# Substitutions in a minibinder against a DUF302 protein

The target was a DUF302 domain-containing protein from Sulfolobaceae.

Target sequence: MFNVKECKLGFNECVKTLIERIKSSGAEVFAIIDHSENARKVGLSLEPTIVIYFGNPSVGTLLMLHNRHVAYELPLRFLVWSENNVVKIGYRKPSEVGEEYDIRNKELLDKMDKFVEGLLSNL

Starting binder sequence: SQDPKFLKGSLELNILTLELMTKYFENNKGKMSKEAKDGYKDFASKTSKLIPQLKKDLAEAIAAQ

Here is the predicted structure of the unmutated complex.
């Protein structure tokens, strides 16, 4: 299921805070895709919309050793967008993604969920 | 700088992951290619030092909360 949370911050501050928390956890930001900037490049307008790609290569490798197909869903992502002056964060729970790919280690999946949800706390 | 609040969860996840990867490779050695076995030897060498350091970091992050 796709989960959505309102962010109490402005768009740019919300993005900056998420990136800082990811790095402060010791995880990596692998890429940022700015969909509204891409739209602007072709003369179109889209309210601010970005995807932050993040995670830990060791965790990703472990999941892919179990089922290589999960690589299609990795790395972890936060979607951040502004909609009618409300900033929102979207994500899929790692446990739901893992279960779809027959990854059955409950302890691992629970810790992945708690890591992601911790990054969103009080945001 | 790293923040104990966010670091604890990441450290717990990383430690568990490295332990599970070690178990995976040990249980699957007989099915591994030579290249995969060579890669595991490199991983095991690095991991023998990394896991203790991560556990120390975790204890410090817990104490800082």
């Amino acid at each position: 299921m796709f989960n959505v949370k309102e962010c109490k911050l402005g768009f740019n501050e919300c993005v900056k805070t998420l990136i800082e928390r990811i790095k402060s956890s010791g995880a990596e930001v692998f890429a940022i895709i700015d969909h509204s900037e891409n739209a602007r490049k072709v003369g179109l307008s889209l309210e601010p919309t970005i995807v932050i790609y993040f995670g830990n290569p060791s965790v990703g490798t472990l999941l892919m050793l179990h089922n290589r197909h999960v690589a299609y869903e990795l790395p972890l992502r936060f979607l951040v967008w502004s909609e009618n002056n409300v900033v929102k964060i979207g994500y899929r729970k790692p446990s739901e993604v893992g279960e779809e790919y027959d990854i059955r280690n409950k302890e691992l999946l629970d810790k992945m969920d708690k890591f992601v949800e911790g990054l969103l706390s009080n945001l | 700088s790293q923040d104990p609040k966010f670091l604890k969860g990441s450290l717990e996840l990383n430690i568990l992951t490295l332990e599970l990867m070690t178990k995976y490779f040990e249980n699957n050695k007989g099915k591994m290619s030579k290249e995969a076995k060579d890669g595991y030897k490199d991983f095991a060498s690095k991991t023998s030092k990394l896991i203790p350091q991560l556990k120390k970091d975790l204890a410090e992050a817990i104490a800082a909360q």

All structures and binding changes described here were predicted by computer, not observed in experiments.

## S10T+K29R

The binder's Ser10 lay against target Ser25 and Phe115 and hydrogen-bonded to the Ser25 backbone, while Lys29 made no lasting contact. With S10T+K29R, predicted affinity decreased relative to the starting design, which remained the parent sequence.

Thr10 only grazed both partners and lost the hydrogen bond, perhaps because its extra methyl group fitted poorly. Binder Asp3 also lost its backbone bond to target Ser24, although Asn14 gained a hydrogen bond to target Asn56.

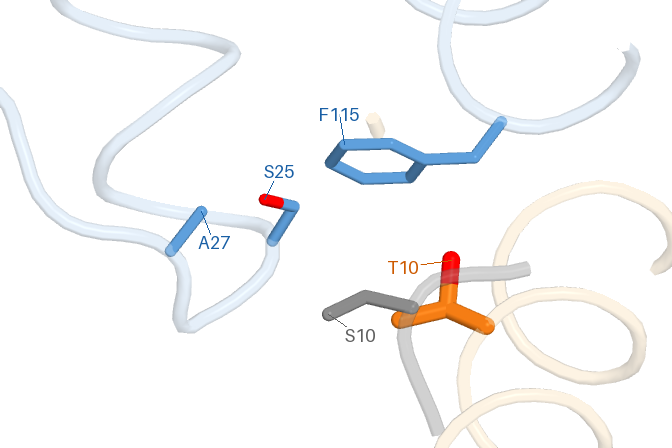
S10T, with the old side chain in gray, the new one in orange, and target Ser25, Ala27 and Phe115 in blue. In every panel, a dashed line is a polar contact in that particular model; a bond that most other predictions lack is treated as absent in the text.

## T17F+E19K

Thr17, in the binder's first helix, touched target Ser58, Val59 and Leu62, whereas Glu19 had no regular partner. T17F+E19K pushed predicted binding upward, and this mutant became the parent sequence.

Phe17 reached target Asn56, Val59 and Leu108, and Lys19 stayed free. The binder also shifted: Asp3 traded target Ser24 for hydrogen bonds to Ser121 and Asn122, Lys5 met target Ser121, and Ser10 lost its hydrogen bond and its contact with target Phe115. The new placement may have helped, but neither substitution could be credited alone.

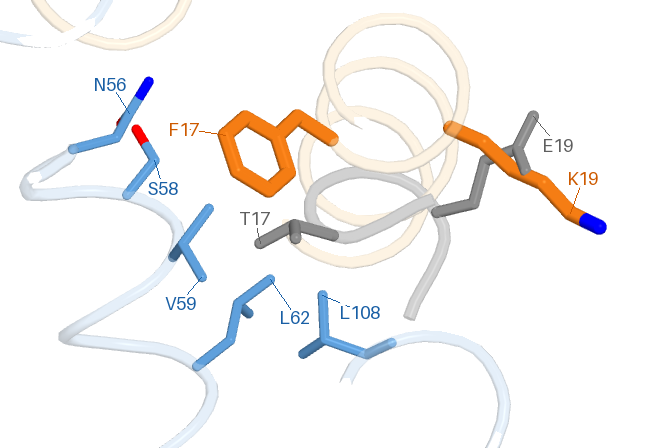
T17F+E19K, with target Asn56, Ser58, Val59, Leu62 and Leu108.

## F6Y+S10N

The binder's Phe6 sat among target Arg21, Ser25, Gly118 and Leu119, and its Ser10 rested on Ser25. Per the model, F6Y+S10N probably lowered affinity sharply.

The mutant could not be placed reliably, so no contacts explained the loss. Both side chains grew, which may have crowded the surface around target Ser25.

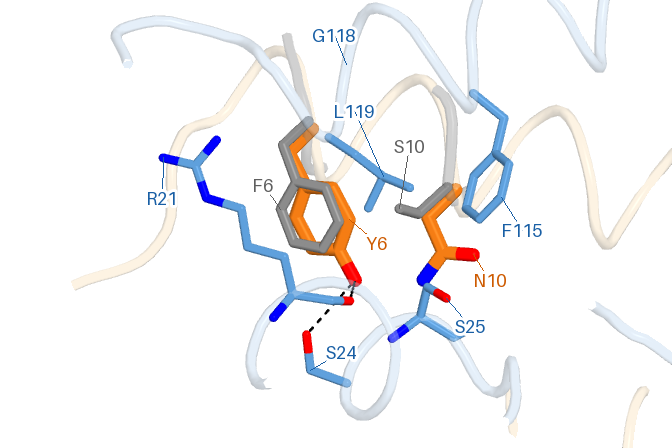
F6Y+S10N near target Arg21, Ser25, Gly118 and Leu119.

## E12Q+N14R+M21Q

On the binder, Glu12 formed a salt bridge with target Lys111, Asn14 hydrogen-bonded to the target's Ser25 backbone, and Met21 touched target Ser58 and Leu62. Here E12Q+N14R+M21Q greatly lowered predicted binding.

No trustworthy complex emerged. Removing a charge, enlarging a hydrogen-bonding residue and making a greasy side chain polar could each have contributed.

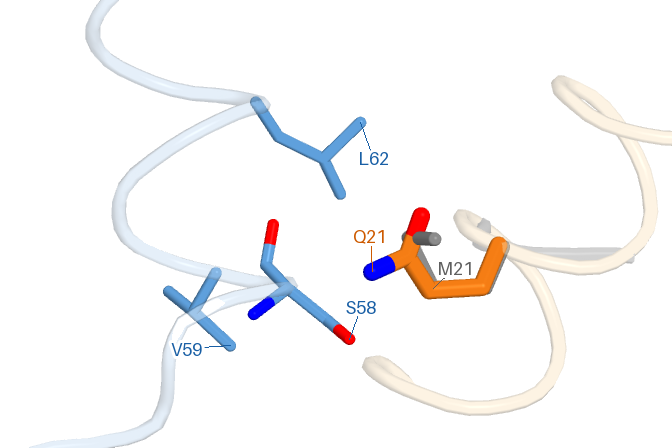
M21Q laid onto the parent sequence's pose, beside target Ser58, Val59 and Leu62.

## F6V+F17Y

Binder Phe6 occupied the site around target Ser25 and Leu119, while Phe17 contacted target Asn56, Val59 and Leu108. Swapping in F6V+F17Y was predicted to leave a much weaker binder.

Val6 no longer reached target Ser25, and Tyr17 lost target Leu108. Valine was plausibly too short, and tyrosine's hydroxyl may have suited the largely nonpolar patch poorly.

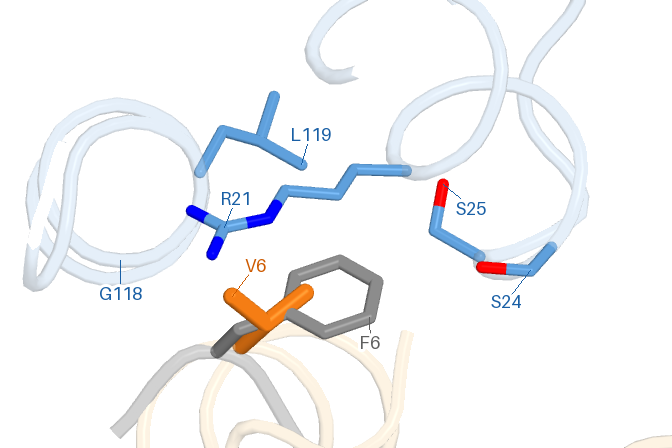
F6V among target Arg21, Ser25, Gly118 and Leu119.

## N27E+A36S+K41Y

Asn27 in the binder's first helix, and Ala36 and Lys41 in its second, had no persistent target partners. With N27E+A36S+K41Y, computed affinity roughly matched that of the parent sequence, which was kept.

The replacements also stayed off the interface, probably explaining why so little changed.

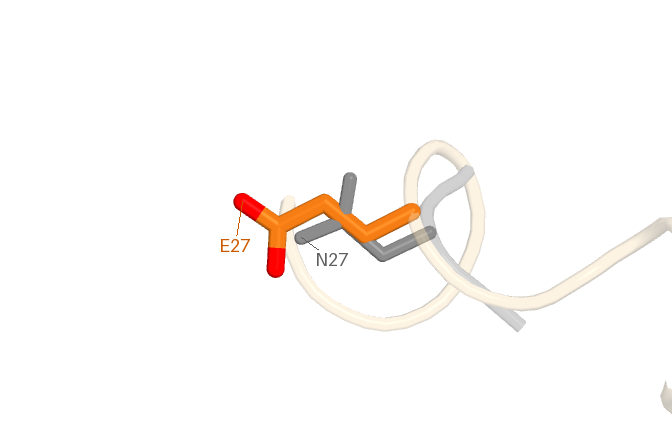
N27E, with no target residue near enough to draw.

## L13A+N14H+L20T

Binder Leu13 nestled against target Lys111, Met112 and Phe115, Asn14 bonded to target Ser25, and Leu20 met target Leu62 and Leu108. L13A+N14H+L20T pushed modelled binding far downward.

The mutant's position was uncertain. Shrinking two leucines presumably removed much of the helix's water-excluding surface, though the histidine may also have hurt.

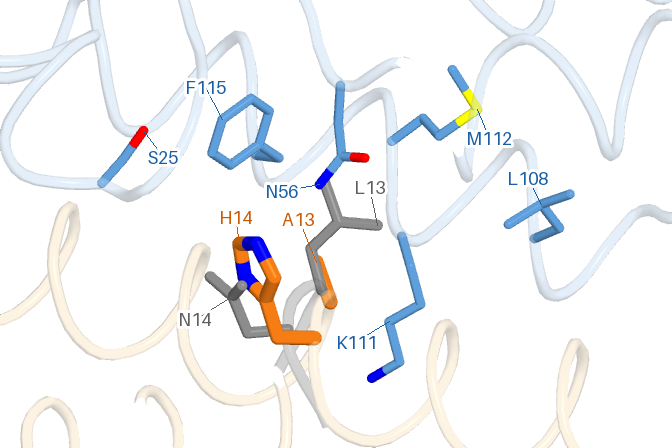
L13A+N14H, with target Ser25, Asn56, Lys111, Met112 and Phe115.

## D3I+F6Y+E12M

The binder's Asp3 hydrogen-bonded to target Ser121 and Asn122, Phe6 lay by target Gly118 and Leu119, and Glu12 paired with target Lys111. According to the model, D3I+F6Y+E12M probably cut affinity severely.

There was no dependable structure to inspect. Isoleucine and methionine could not reproduce the acids' polar interactions, and this second loss involving Tyr6 cast suspicion on it without isolating it.

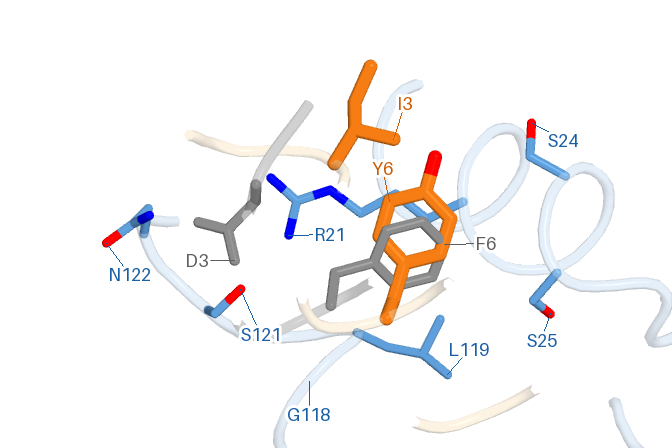
D3I+F6Y near target Arg21, Ser25, Leu119, Ser121 and Asn122.

## K5F+G9D+F17L

Binder Lys5 leaned on target Glu117 and Ser121, Gly9 skimmed target Lys114 and Phe115, and Phe17 spanned target Asn56, Val59 and Leu108. Here K5F+G9D+F17L lowered predicted binding.

Asp9 contacted target Lys114, but Phe5 merely brushed target Ser121 and Leu17 kept only target Val59. Binder Leu13 also lost target Met112. Adding a side chain at position 9 may have disturbed how the helix sat.

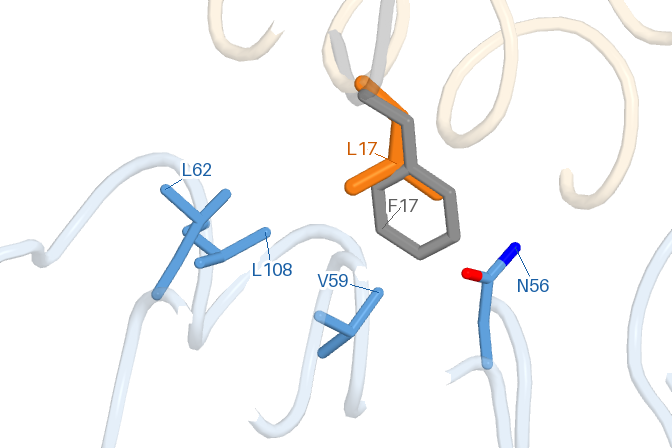
F17L beside target Asn56, Val59, Leu62 and Leu108.

## F6W+G9K

The binder's Phe6 lay against target Arg21, Ser25, Gly118 and Leu119, with Gly9 a turn away, near target Lys114 and Phe115. Swapping in F6W+G9K was expected to leave a far weaker binder.

The model found no convincing arrangement. Extra bulk at both positions, or repulsion between binder Lys9 and target Lys114, could have been responsible.

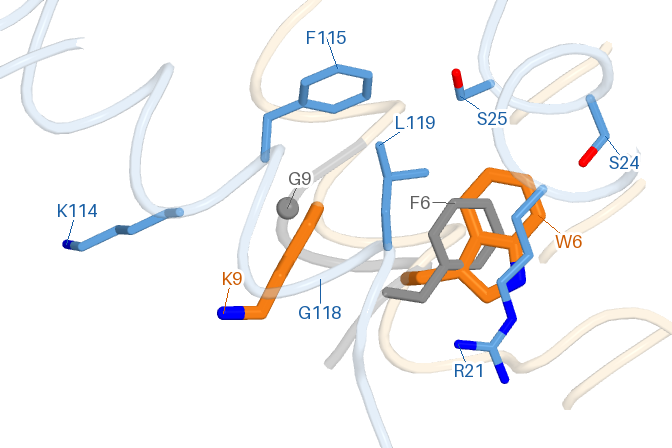
F6W+G9K, with target Arg21, Ser25, Lys114, Phe115 and Gly118.

## E12D+F17T+A36S

Binder Glu12 made the salt bridge to target Lys111, Phe17 covered target Asn56, Val59 and Leu108, and Ala36 was outside the interface. With E12D+F17T+A36S, predicted affinity increased greatly, and the mutant became the parent sequence.

Asp12 touched target Lys111 without a salt bridge, Thr17 retained only target Val59, and Ser36 stayed free. These contacts did not explain the gain. The shorter acid or the restored threonine may have let the helix settle more comfortably in its shifted position.

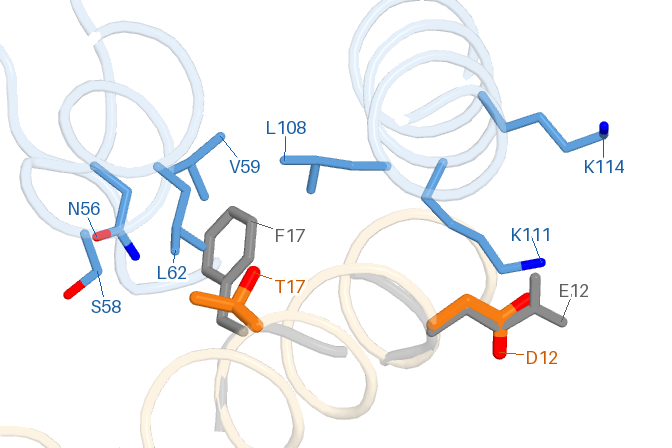
E12D+F17T, with target Asn56, Val59, Leu108, Lys111 and Lys114.

## K5G+F6W

Binder Lys5 still touched target Glu117 and Ser121, and Phe6 still met target Arg21, Ser25, Gly118 and Leu119. K5G+F6W pushed computed binding downward.

Gly5 made only faint contact. Trp6 touched target Arg21, Ser24, Ser25 and Leu119 and formed a backbone hydrogen bond with Gly118, so the larger ring could be accommodated here. Any benefit may have been outweighed by losing the lysine's contacts or by glycine's tendency to loosen helices.

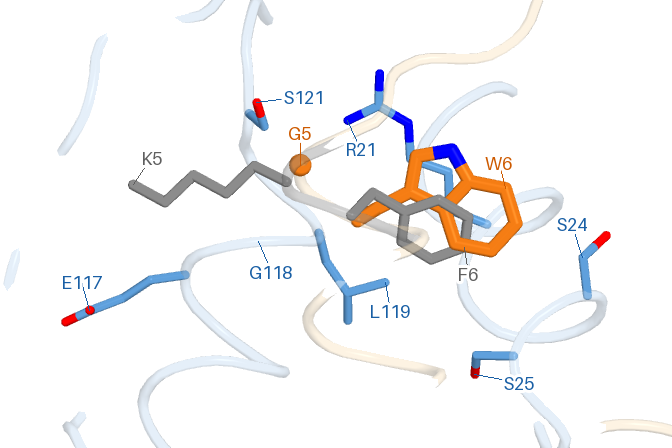
K5G+F6W among target Arg21, Ser24, Glu117, Gly118 and Ser121.

## S36A+S45R

Ser36 and Ser45, both in the binder's second helix, did not consistently touch the target. Per the model, S36A+S45R probably left affinity about the same, and the parent sequence was retained.

Neither replacement found a partner. This suggested that A36S had contributed little to the earlier gain.

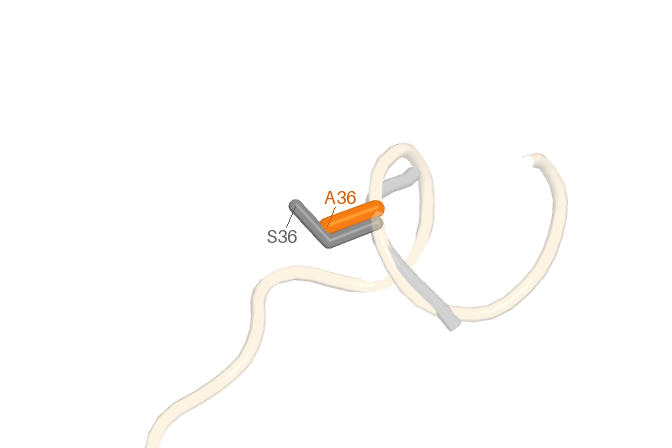
S36A, with no target residue within drawing distance.

## L20F+M21E

Binder Leu20 rested against target Leu62 and Leu108, and Met21 against target Ser58 and Leu62. Here L20F+M21E reduced predicted binding.

Phe20 exchanged target Leu108 for Asn105, while Glu21 hydrogen-bonded to target Ser58 but lost Leu62. The new bond probably did not repay the lost contact with the target's leucines.

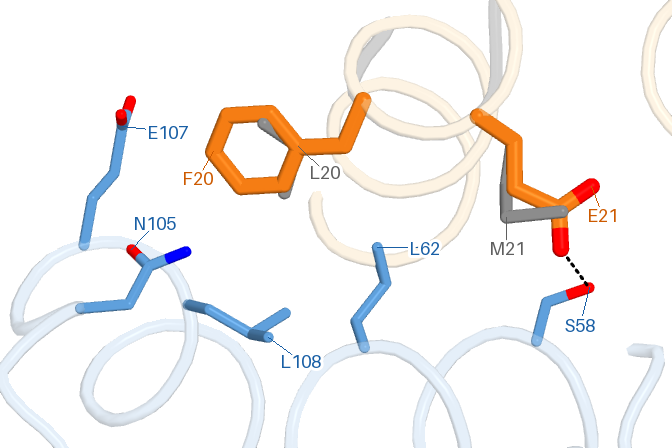
L20F+M21E beside target Ser58, Leu62, Asn105 and Leu108.

## G9P+D12E+L20I

The binder's Gly9 lightly touched target Lys114 and Phe115, Asp12 lay against target Lys111, and Leu20 bridged target Leu62 and Leu108. Swapping in G9P+D12E+L20I gave a weaker predicted binder.

Pro9 contacted target Lys114, Glu12 regained its salt bridge, and binder Asp3 formed another with target Arg21. However, Ile20 lost target Leu108 and Lys5 lost target Ser121. Proline may have strained the helix, and isoleucine's different branching may have fitted less well.

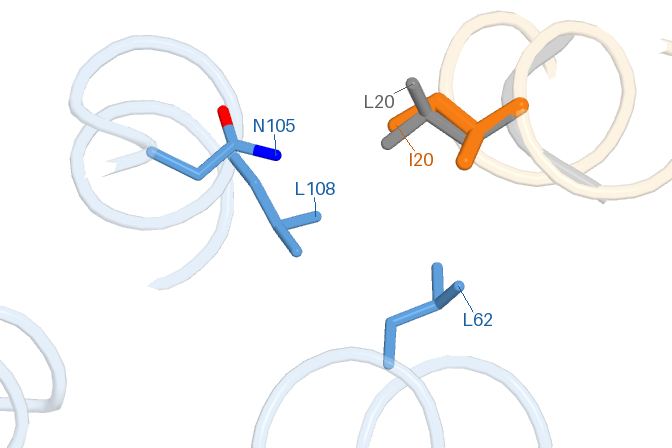
L20I near target Leu62, Asn105 and Leu108.

## L13H+M21G

Binder Leu13 sat among target Val59, Lys111, Met112 and Phe115, while Met21 covered target Ser58 and Leu62. With L13H+M21G, predicted affinity fell far below that of the parent sequence.

His13 kept only target Val59 and Phe115, and Gly21 lost touch with the target. A polar ring and a missing side chain likely stripped hydrophobic contact from both sites.

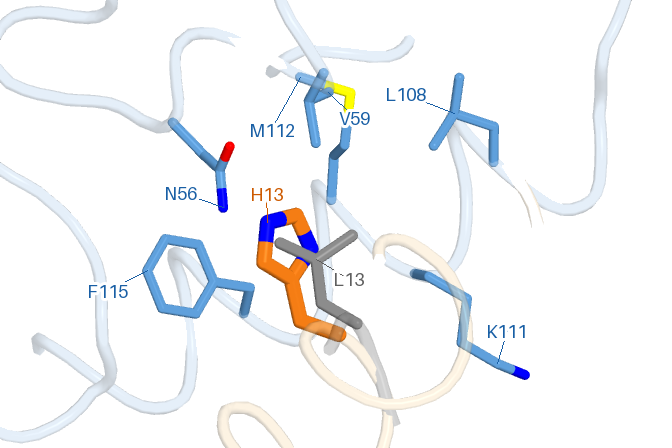
L13H, with target Val59, Lys111, Met112 and Phe115.

## The resulting design

The best design was the E12D+F17T+A36S mutant, which had a confidently modelled interface and was predicted to bind far better than the start. Because position 17 returned to threonine, its net substitutions were E12D+E19K+A36S.

Final binder sequence: SQDPKFLKGSLDLNILTLKLMTKYFENNKGKMSKESKDGYKDFASKTSKLIPQLKKDLAEAIAAQ

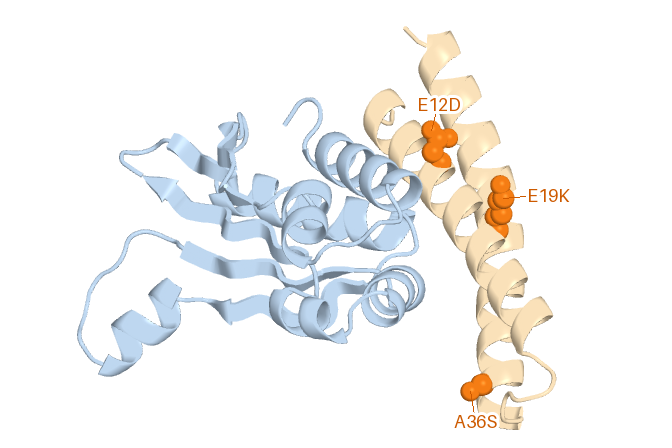
The final complex, with the target in pale blue, the binder in pale orange, and side chains that differ from the start as orange spheres.

## What this target wants from a binder

The predictions favored a hydrophobic stripe along the binder's first helix: Phe6 by target Ser25 and Leu119, Leu13 by target Met112 and Phe115, Leu20 across target Leu62 and Leu108, and Met21 by target Ser58 and Leu62. Binder Tyr24 and Phe43, never varied, touched target Leu65 and Ser58, respectively.

Around that stripe, they favored mostly small or polar binder residues: Asp3 bonding to target Ser121 and Asn122, Lys5 by target Glu117, glycine at position 9, Ser10 and Asn14 by target Ser25, and the combination of Asp12 by target Lys111 with Thr17 on target Val59.

They disfavored mutants that resized the stripe's residues, made them polar or replaced Gly9, even when new hydrogen bonds or salt bridges appeared. Mutants altered only outside the interface changed little. Since every mutant combined substitutions, these preferences for individual positions remain inferences.